Designing a minibinder for an acidic protein surface

How can a small helical protein hold on to a surface made largely of loops and crowded with carboxylates? Acidic side chains are comfortable in water, and a binder that covers them must offer something in return, while also fitting the few nonpolar groups among them. That is the problem posed by this site on a CYTH domain-containing protein from Tenacibaculum.

The target sequence: MRIENYKIADWEVLETGVFLDENEGWILIKSIPSDYQLDGFKLLNKNHIVEISKVENSSVIQKVIELKEIKVQNPNDFKFDNTIEILKRLEAKYGCFEFQDEVEEELFYGTLGEYDDKSFSIDFIKSDGTIDLDFDEVFEMKDIRTISFESNYFNSISLLYNHCKKNRK

The starting binder, 66 residues long: SRREYREEFKEAFKELYEYIESNGELHQFSHAIYQLVQFIQRSREIDDLEEAVETLKSFKDAIMSR

Every structure here is computed, and every verdict on binding is a prediction drawn from those structures rather than a measurement. Each mutant is made from the best design so far, the incumbent, and compared with it. Substitutions always refer to the binder, which approaches the target with two helices and the loop after the second.

1. Binder S30 hydrogen-bonds to the backbone of target D35, while binder R44 forms a salt bridge with target E106 and rests against F124 and F135. What happens with S30H and R44I? Prediction: the mutant is far less likely to bind, by the model. It has no reliable pose, so its contacts cannot be read. Histidine may be too bulky for the serine's place, and isoleucine cannot form the salt bridge, but either could be responsible.

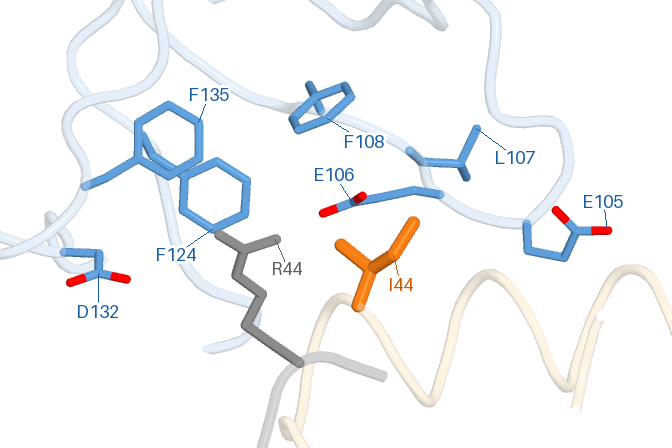
R44I laid onto the earlier pose near target E106, F124 and F135, with the old side chain gray, the new one orange and target residues blue. Only one of the repeated predictions is pictured each time, with dashes for its possible hydrogen bonds; only those that persist from model to model count as bonds in the text.

2. In the second helix, binder Q41 hydrogen-bonds to the backbone of target E104 and lies against E105 and L107, and binder R42 leans on target Y153. How do two aromatics, Q41W and R42F, fare? Prediction: the pair is predicted to be very harmful. The model cannot place the binder with confidence. Two rigid rings may be hard to accommodate where flexible polar chains used to be.

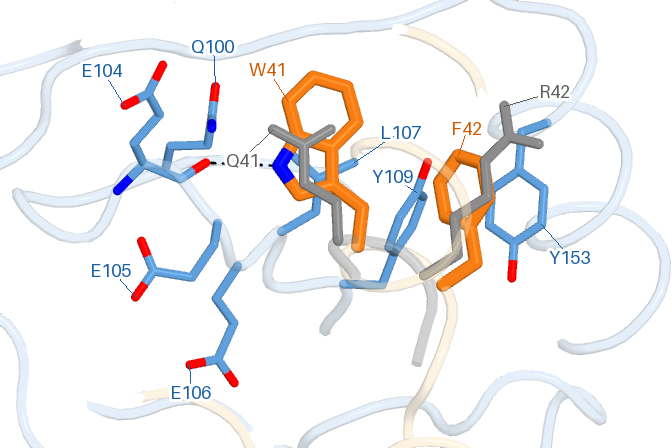
Q41W and R42F with target E104, E105, L107 and Y153.

3. Binder H31 only grazes target S34 and Q37, and binder R44 spans target E106, F124 and F135. What do H31Y and R44Y bring? Prediction: this mutant is more likely to bind, by the model, and becomes the incumbent with both tyrosines. Binder Y31 remains peripheral. Binder Y44 gives up the salt bridge, but still lies against both phenylalanines and adds a hydrogen bond to target D132. A ring with a polar tip plausibly suits this mixed patch, although the substitutions are not tested separately.

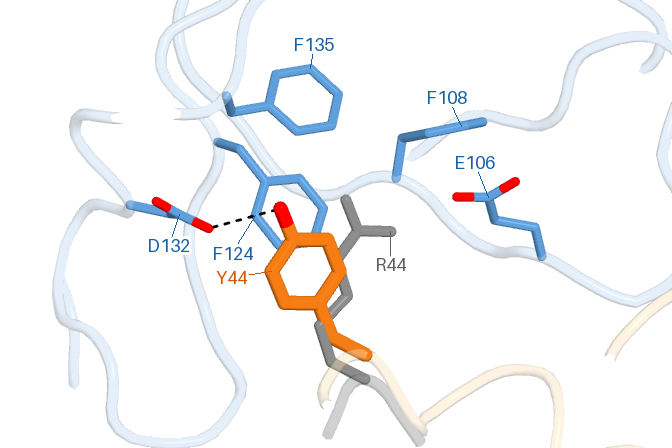
R44Y with target E106, F124, D132 and F135.

4. Binder F9, in the first helix, sits against target E105, and binder E45 just brushes target K126. What follows from F9W and E45K? Prediction: the model makes binding much less likely. Binder W9 still meets target E105, but binder K45 finds no steady partner and the pose shifts. Hydrogen bonds from binder K10 and Q41 to the target backbone disappear. The larger ring may displace the helix, or the new lysine may be unwelcome near target K126.

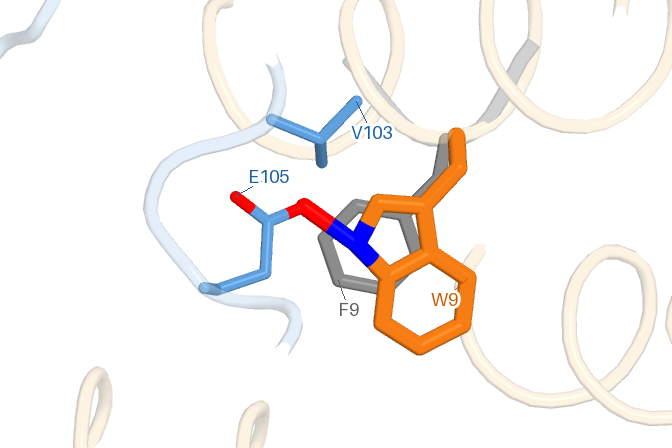
F9W beside target V103 and E105, with the old binder laid onto the new pose.

5. Binder Y17 covers target E12 and V13, and binder R42 contacts target Y153. Where do Y17D and R42K lead? Prediction: together they are predicted to be severely harmful. No dependable pose emerges. Aspartate is the more natural suspect, since it removes a broad ring and puts negative charge beside a target glutamate.

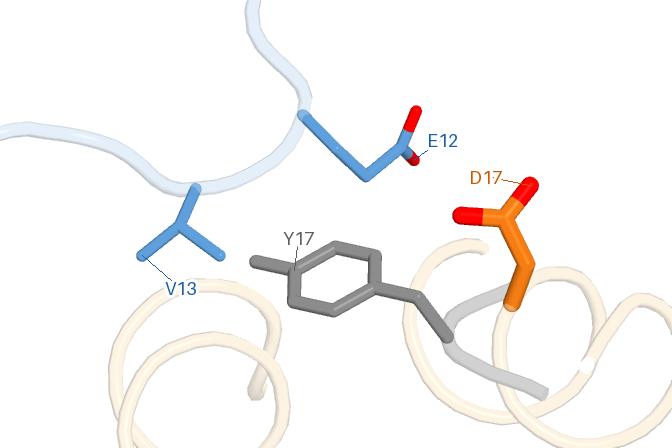
Y17D laid onto the earlier pose beside target E12 and V13.

6. Binder F13 also covers target E12 and V13, while binder E18 sits near the like charge of target E12. What is the balance of F13L and E18V? Prediction: the mutant is far less likely to bind, by the model. Binder V18 removes the like charge but makes no steady contact. Binder L13 keeps target E12 and loses V13, and binder S30 loses its hydrogen bond. Reduced nonpolar cover may outweigh any electrostatic relief.

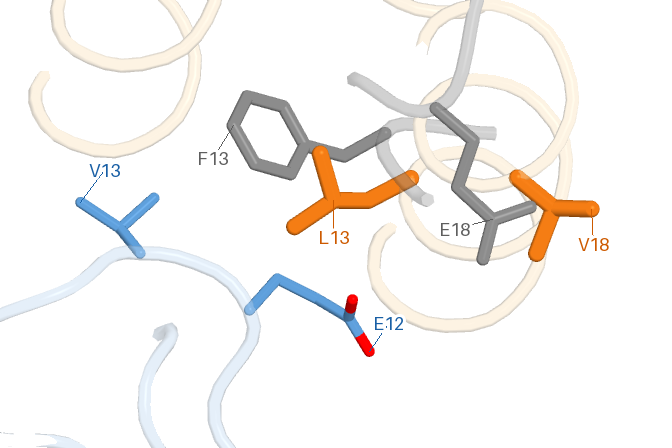
F13L and E18V with target E12 and V13.

7. In the incumbent, binder H27 rests on target Y36, and binder V37 only skims target V13. What about two amides, H27Q and V37N? Prediction: a very harmful combination, according to the model. The pose becomes too uncertain to interpret. Asparagine favors helices only weakly and may be too short to find a polar partner here, though this mutant alone cannot assign blame.

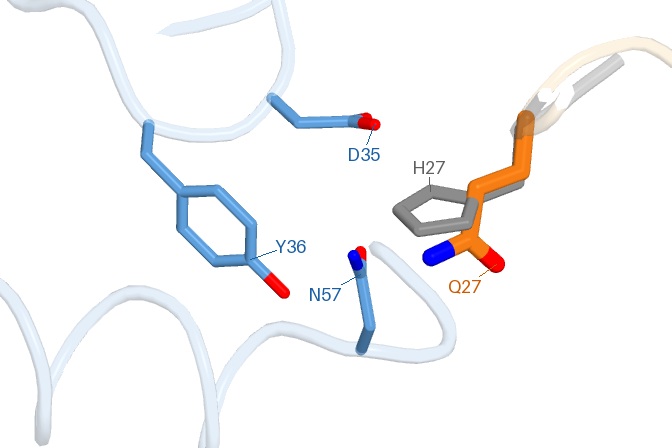
H27Q with target D35, Y36 and N57.

8. Suppose H27Q, again replacing the histidine on target Y36, is paired with Q41R, at the glutamine that grips the target's E104 to L107 stretch. What then? Prediction: the pair is predicted to be harmless, with no clear gain, so the incumbent stays. Binder Q27 makes only glancing contact with target N57. Binder R41 preserves the hydrogen bond to the backbone of target E104 and also reaches E106, suggesting that another long donor can serve. This points toward V37N as the trouble in the previous mutant, unless the arginine is masking a cost of H27Q.

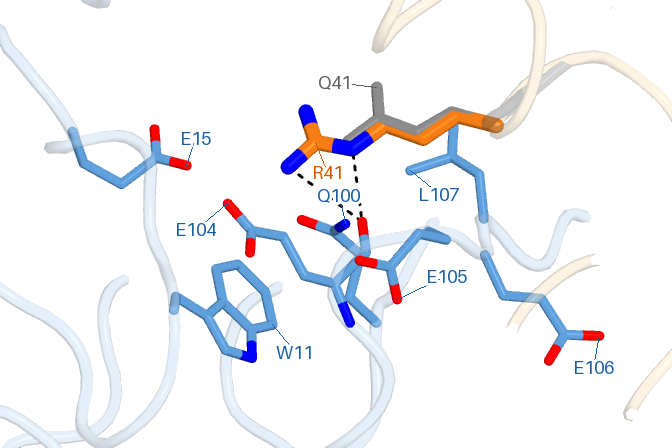
Q41R with target E104, E105, E106 and L107.

9. Binder Q28 has no steady contact with the target, and binder V37 hardly reaches target V13. What comes of Q28E and V37Q? Prediction: binding is more likely, by the model, and both substitutions pass into a new incumbent. Binder E28 still has no partner, whereas binder Q37 lies against target V13 and hydrogen-bonds to E104. Its reach across these two target loops probably explains the gain, despite contacts lost at binder F9, H27 and S30, but it is not isolated from Q28E.

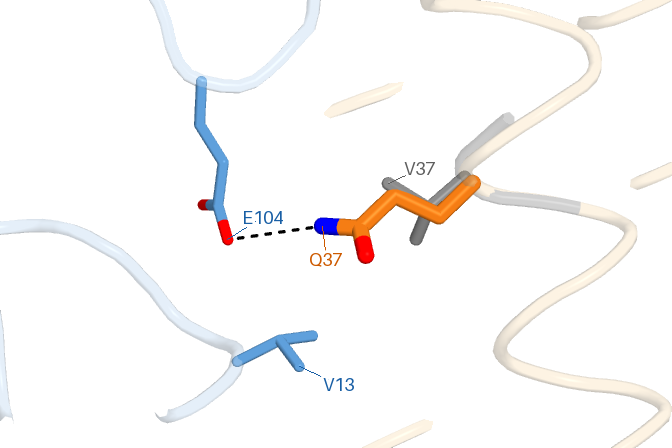
V37Q with target V13 and E104.

10. Binder K14 lies against target E12, and binder Q37 now links target V13 and E104. How does the design respond to K14R and Q37S? Prediction: the substitutions are predicted to be strongly harmful. The model settles on no trustworthy arrangement. Arginine keeps the positive charge, so suspicion falls more on serine, which is probably too short to span the gap.

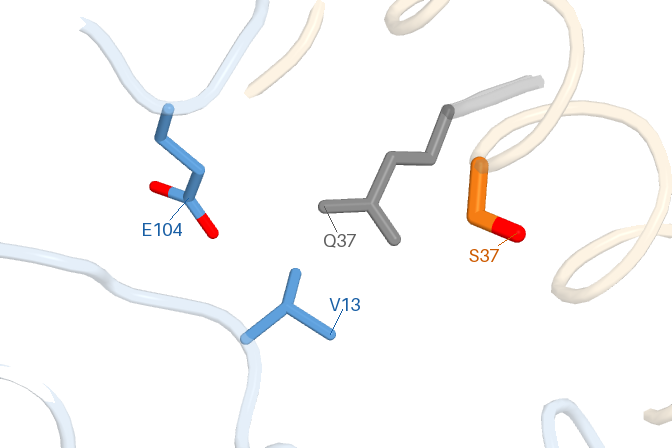
Q37S with target V13 and E104.

11. Binder R2 grazes target D132, while binder R6 lies along target E105 and E106 and forms a salt bridge with the latter. What is the effect of R2E and R6Q? Prediction: this mutant is much less likely to bind, by the model. Binder E2 has no steady contact, binder Q6 scarcely reaches the two glutamates, and binder K10 loses its salt bridges to target E104 and E105. Stripping positive charge from this helix probably weakens its attraction to the acidic loop.

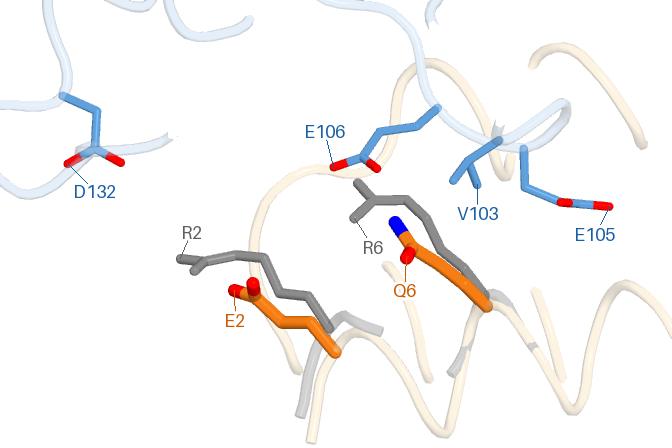
R6Q and R2E with target E105, E106 and D132.

12. Binder Q37 touches target V13 and hydrogen-bonds to E104. What does Q37Y do on its own? Prediction: it is predicted to be very harmful. The tyrosine keeps both interactions, yet binder K10 loses its salt bridges to target E104 and E105 and its hydrogen bond to the backbone of target D10. The ring may disturb the geometry that the lysine needs. A substitution can keep its own contacts and still cost those of another residue.

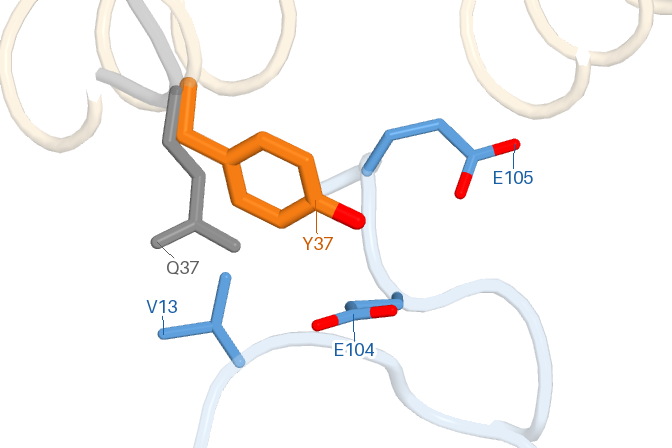
Q37Y with target V13, E104 and E105.

13. Binder E18 is still close to target E12, and binder R42 still leans on target Y153. How do E18P and R42K compare? Prediction: the mutant is less likely to bind, by the model. Binder K42 keeps the tyrosine contact, and binder P18 barely meets target E12. Binder R3 gains a salt bridge to target E137, but binder K10 loses its own and binder Q37 leaves target V13. Proline lacks the backbone NH that a helix uses and may distort the first one, though the lysine could share the blame.

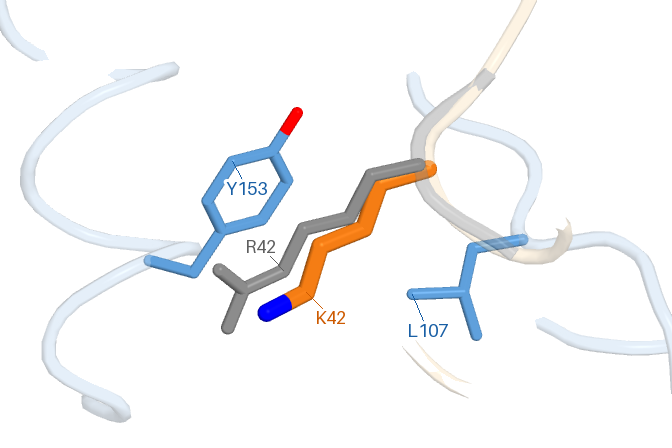
R42K with target L107 and Y153.

14. Binder F13 lies on target E12 and V13, and binder R42 on target Y153. What should we expect from F13W and R42H? Prediction: the pair is predicted to be harmful. Binder W13 keeps both partners, and binder H42 adds contacts with target L107 and Y109, including a hydrogen bond to Y109. However, binder K10 loses its links to target D10 and E104, and binder R6 slips off target E105. The larger tryptophan may unsettle the first helix, offsetting the added contacts.

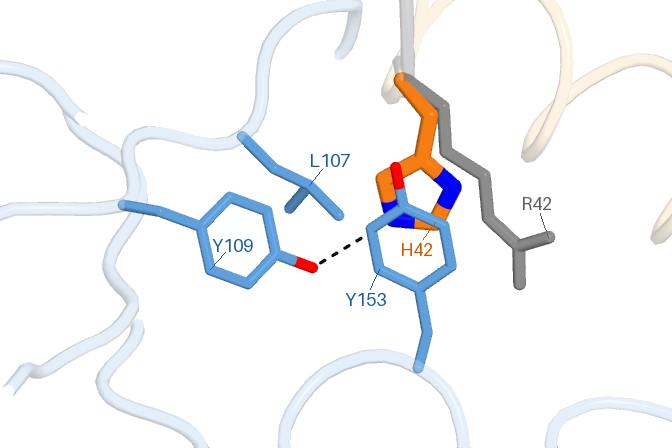
R42H with target L107, Y109 and Y153.

15. With binder R42 resting on target Y153, what does R42V do alone? Prediction: it is predicted to be helpful, and this mutant takes over as the incumbent. Valine keeps the tyrosine contact. Farther along the helix, binder H27 meets target N57 and binder S30 recovers its hydrogen bond to the backbone of target D35. As the only substitution, valine earns the credit, perhaps because a compact nonpolar group lets the helix seat better.

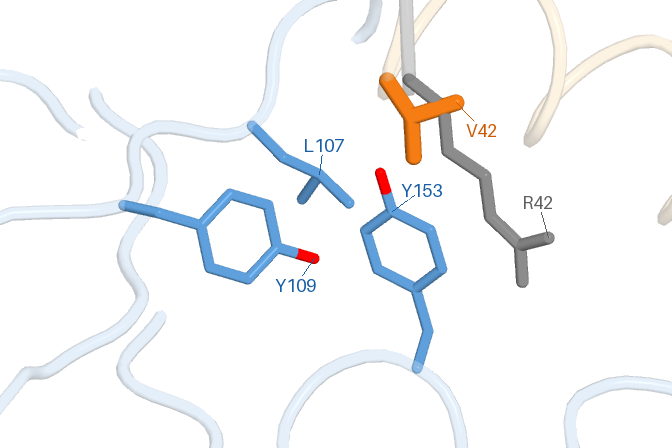
R42V with target L107, Y109 and Y153.

16. Binder R6 pairs with target E106, and binder Q41 hydrogen-bonds to the backbone of target E104 and L107. What results from R6E and Q41L? Prediction: by the model, the mutant is far less likely to bind. Binder E6 now sets negative charge beside target E106, and binder L41 lies against the loop without either hydrogen bond. The polar links from binder K10 to target E105 and from binder Q37 to target E104 also go. Charge repulsion and the missing donor probably both contribute.

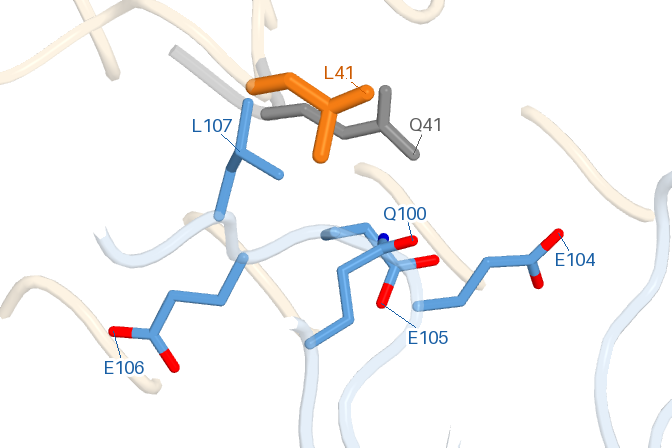
Q41L with target E104, E105, E106 and L107.

17. Binder K14 contacts target E12, and binder E45 lies just within reach of target K126. What is the verdict on K14E and E45M? Prediction: they are predicted to be highly harmful. No credible pose remains. Glutamate beside target E12 is likely to be repelled, and methionine gives up any attraction to target K126, but the two effects cannot be separated.

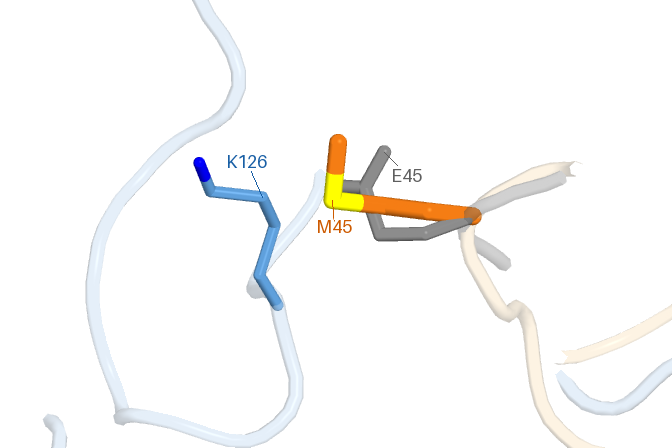
E45M laid onto the earlier pose near target K126.

The best design overall is mutant 15, which carries Q28E, H31Y, V37Q, R42V and R44Y. By the model it is far more likely to bind than the starting design, and its interface is predicted with confidence.

Its sequence: SRREYREEFKEAFKELYEYIESNGELHEFSYAIYQLQQFIQVSYEIDDLEEAVETLKSFKDAIMSR

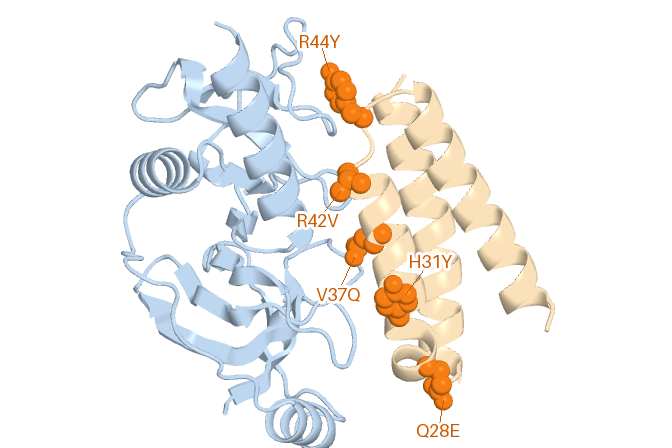
The whole final complex, with the target pale blue, the binder pale orange and the side chains that differ from the start as orange spheres.

What, then, does this target want? On the binder's first helix, the predictions favor positive side chains, with R6 and K10 facing target E106 and E105, and K14 beside target E12. They also favor keeping binder F13 and Y17 as aromatic cover for target E12 and V13.

On the second helix, the favored design keeps the small hydroxyl of binder S30 at the backbone of target D35. Binder position 37 does best with glutamine, which reaches both target V13 and E104. Binder position 41 appears to need a long, flexible hydrogen-bond donor, glutamine or arginine, and position 42 favors a compact valine against target Y153. In the following loop, binder Y44 offers a ring to target F124 and F135 and a hydroxyl to D132.

The predictions argue against acidic residues at binder positions 6, 14 and 17, short polar or bulky aromatic residues at 37, and proline within the first helix. Most of these warnings come from paired substitutions and remain inferences. Several poorer mutants also lose the salt bridges of binder K10 without changing that residue, so the predictions favor substitutions that fit their own site and leave those bridges intact.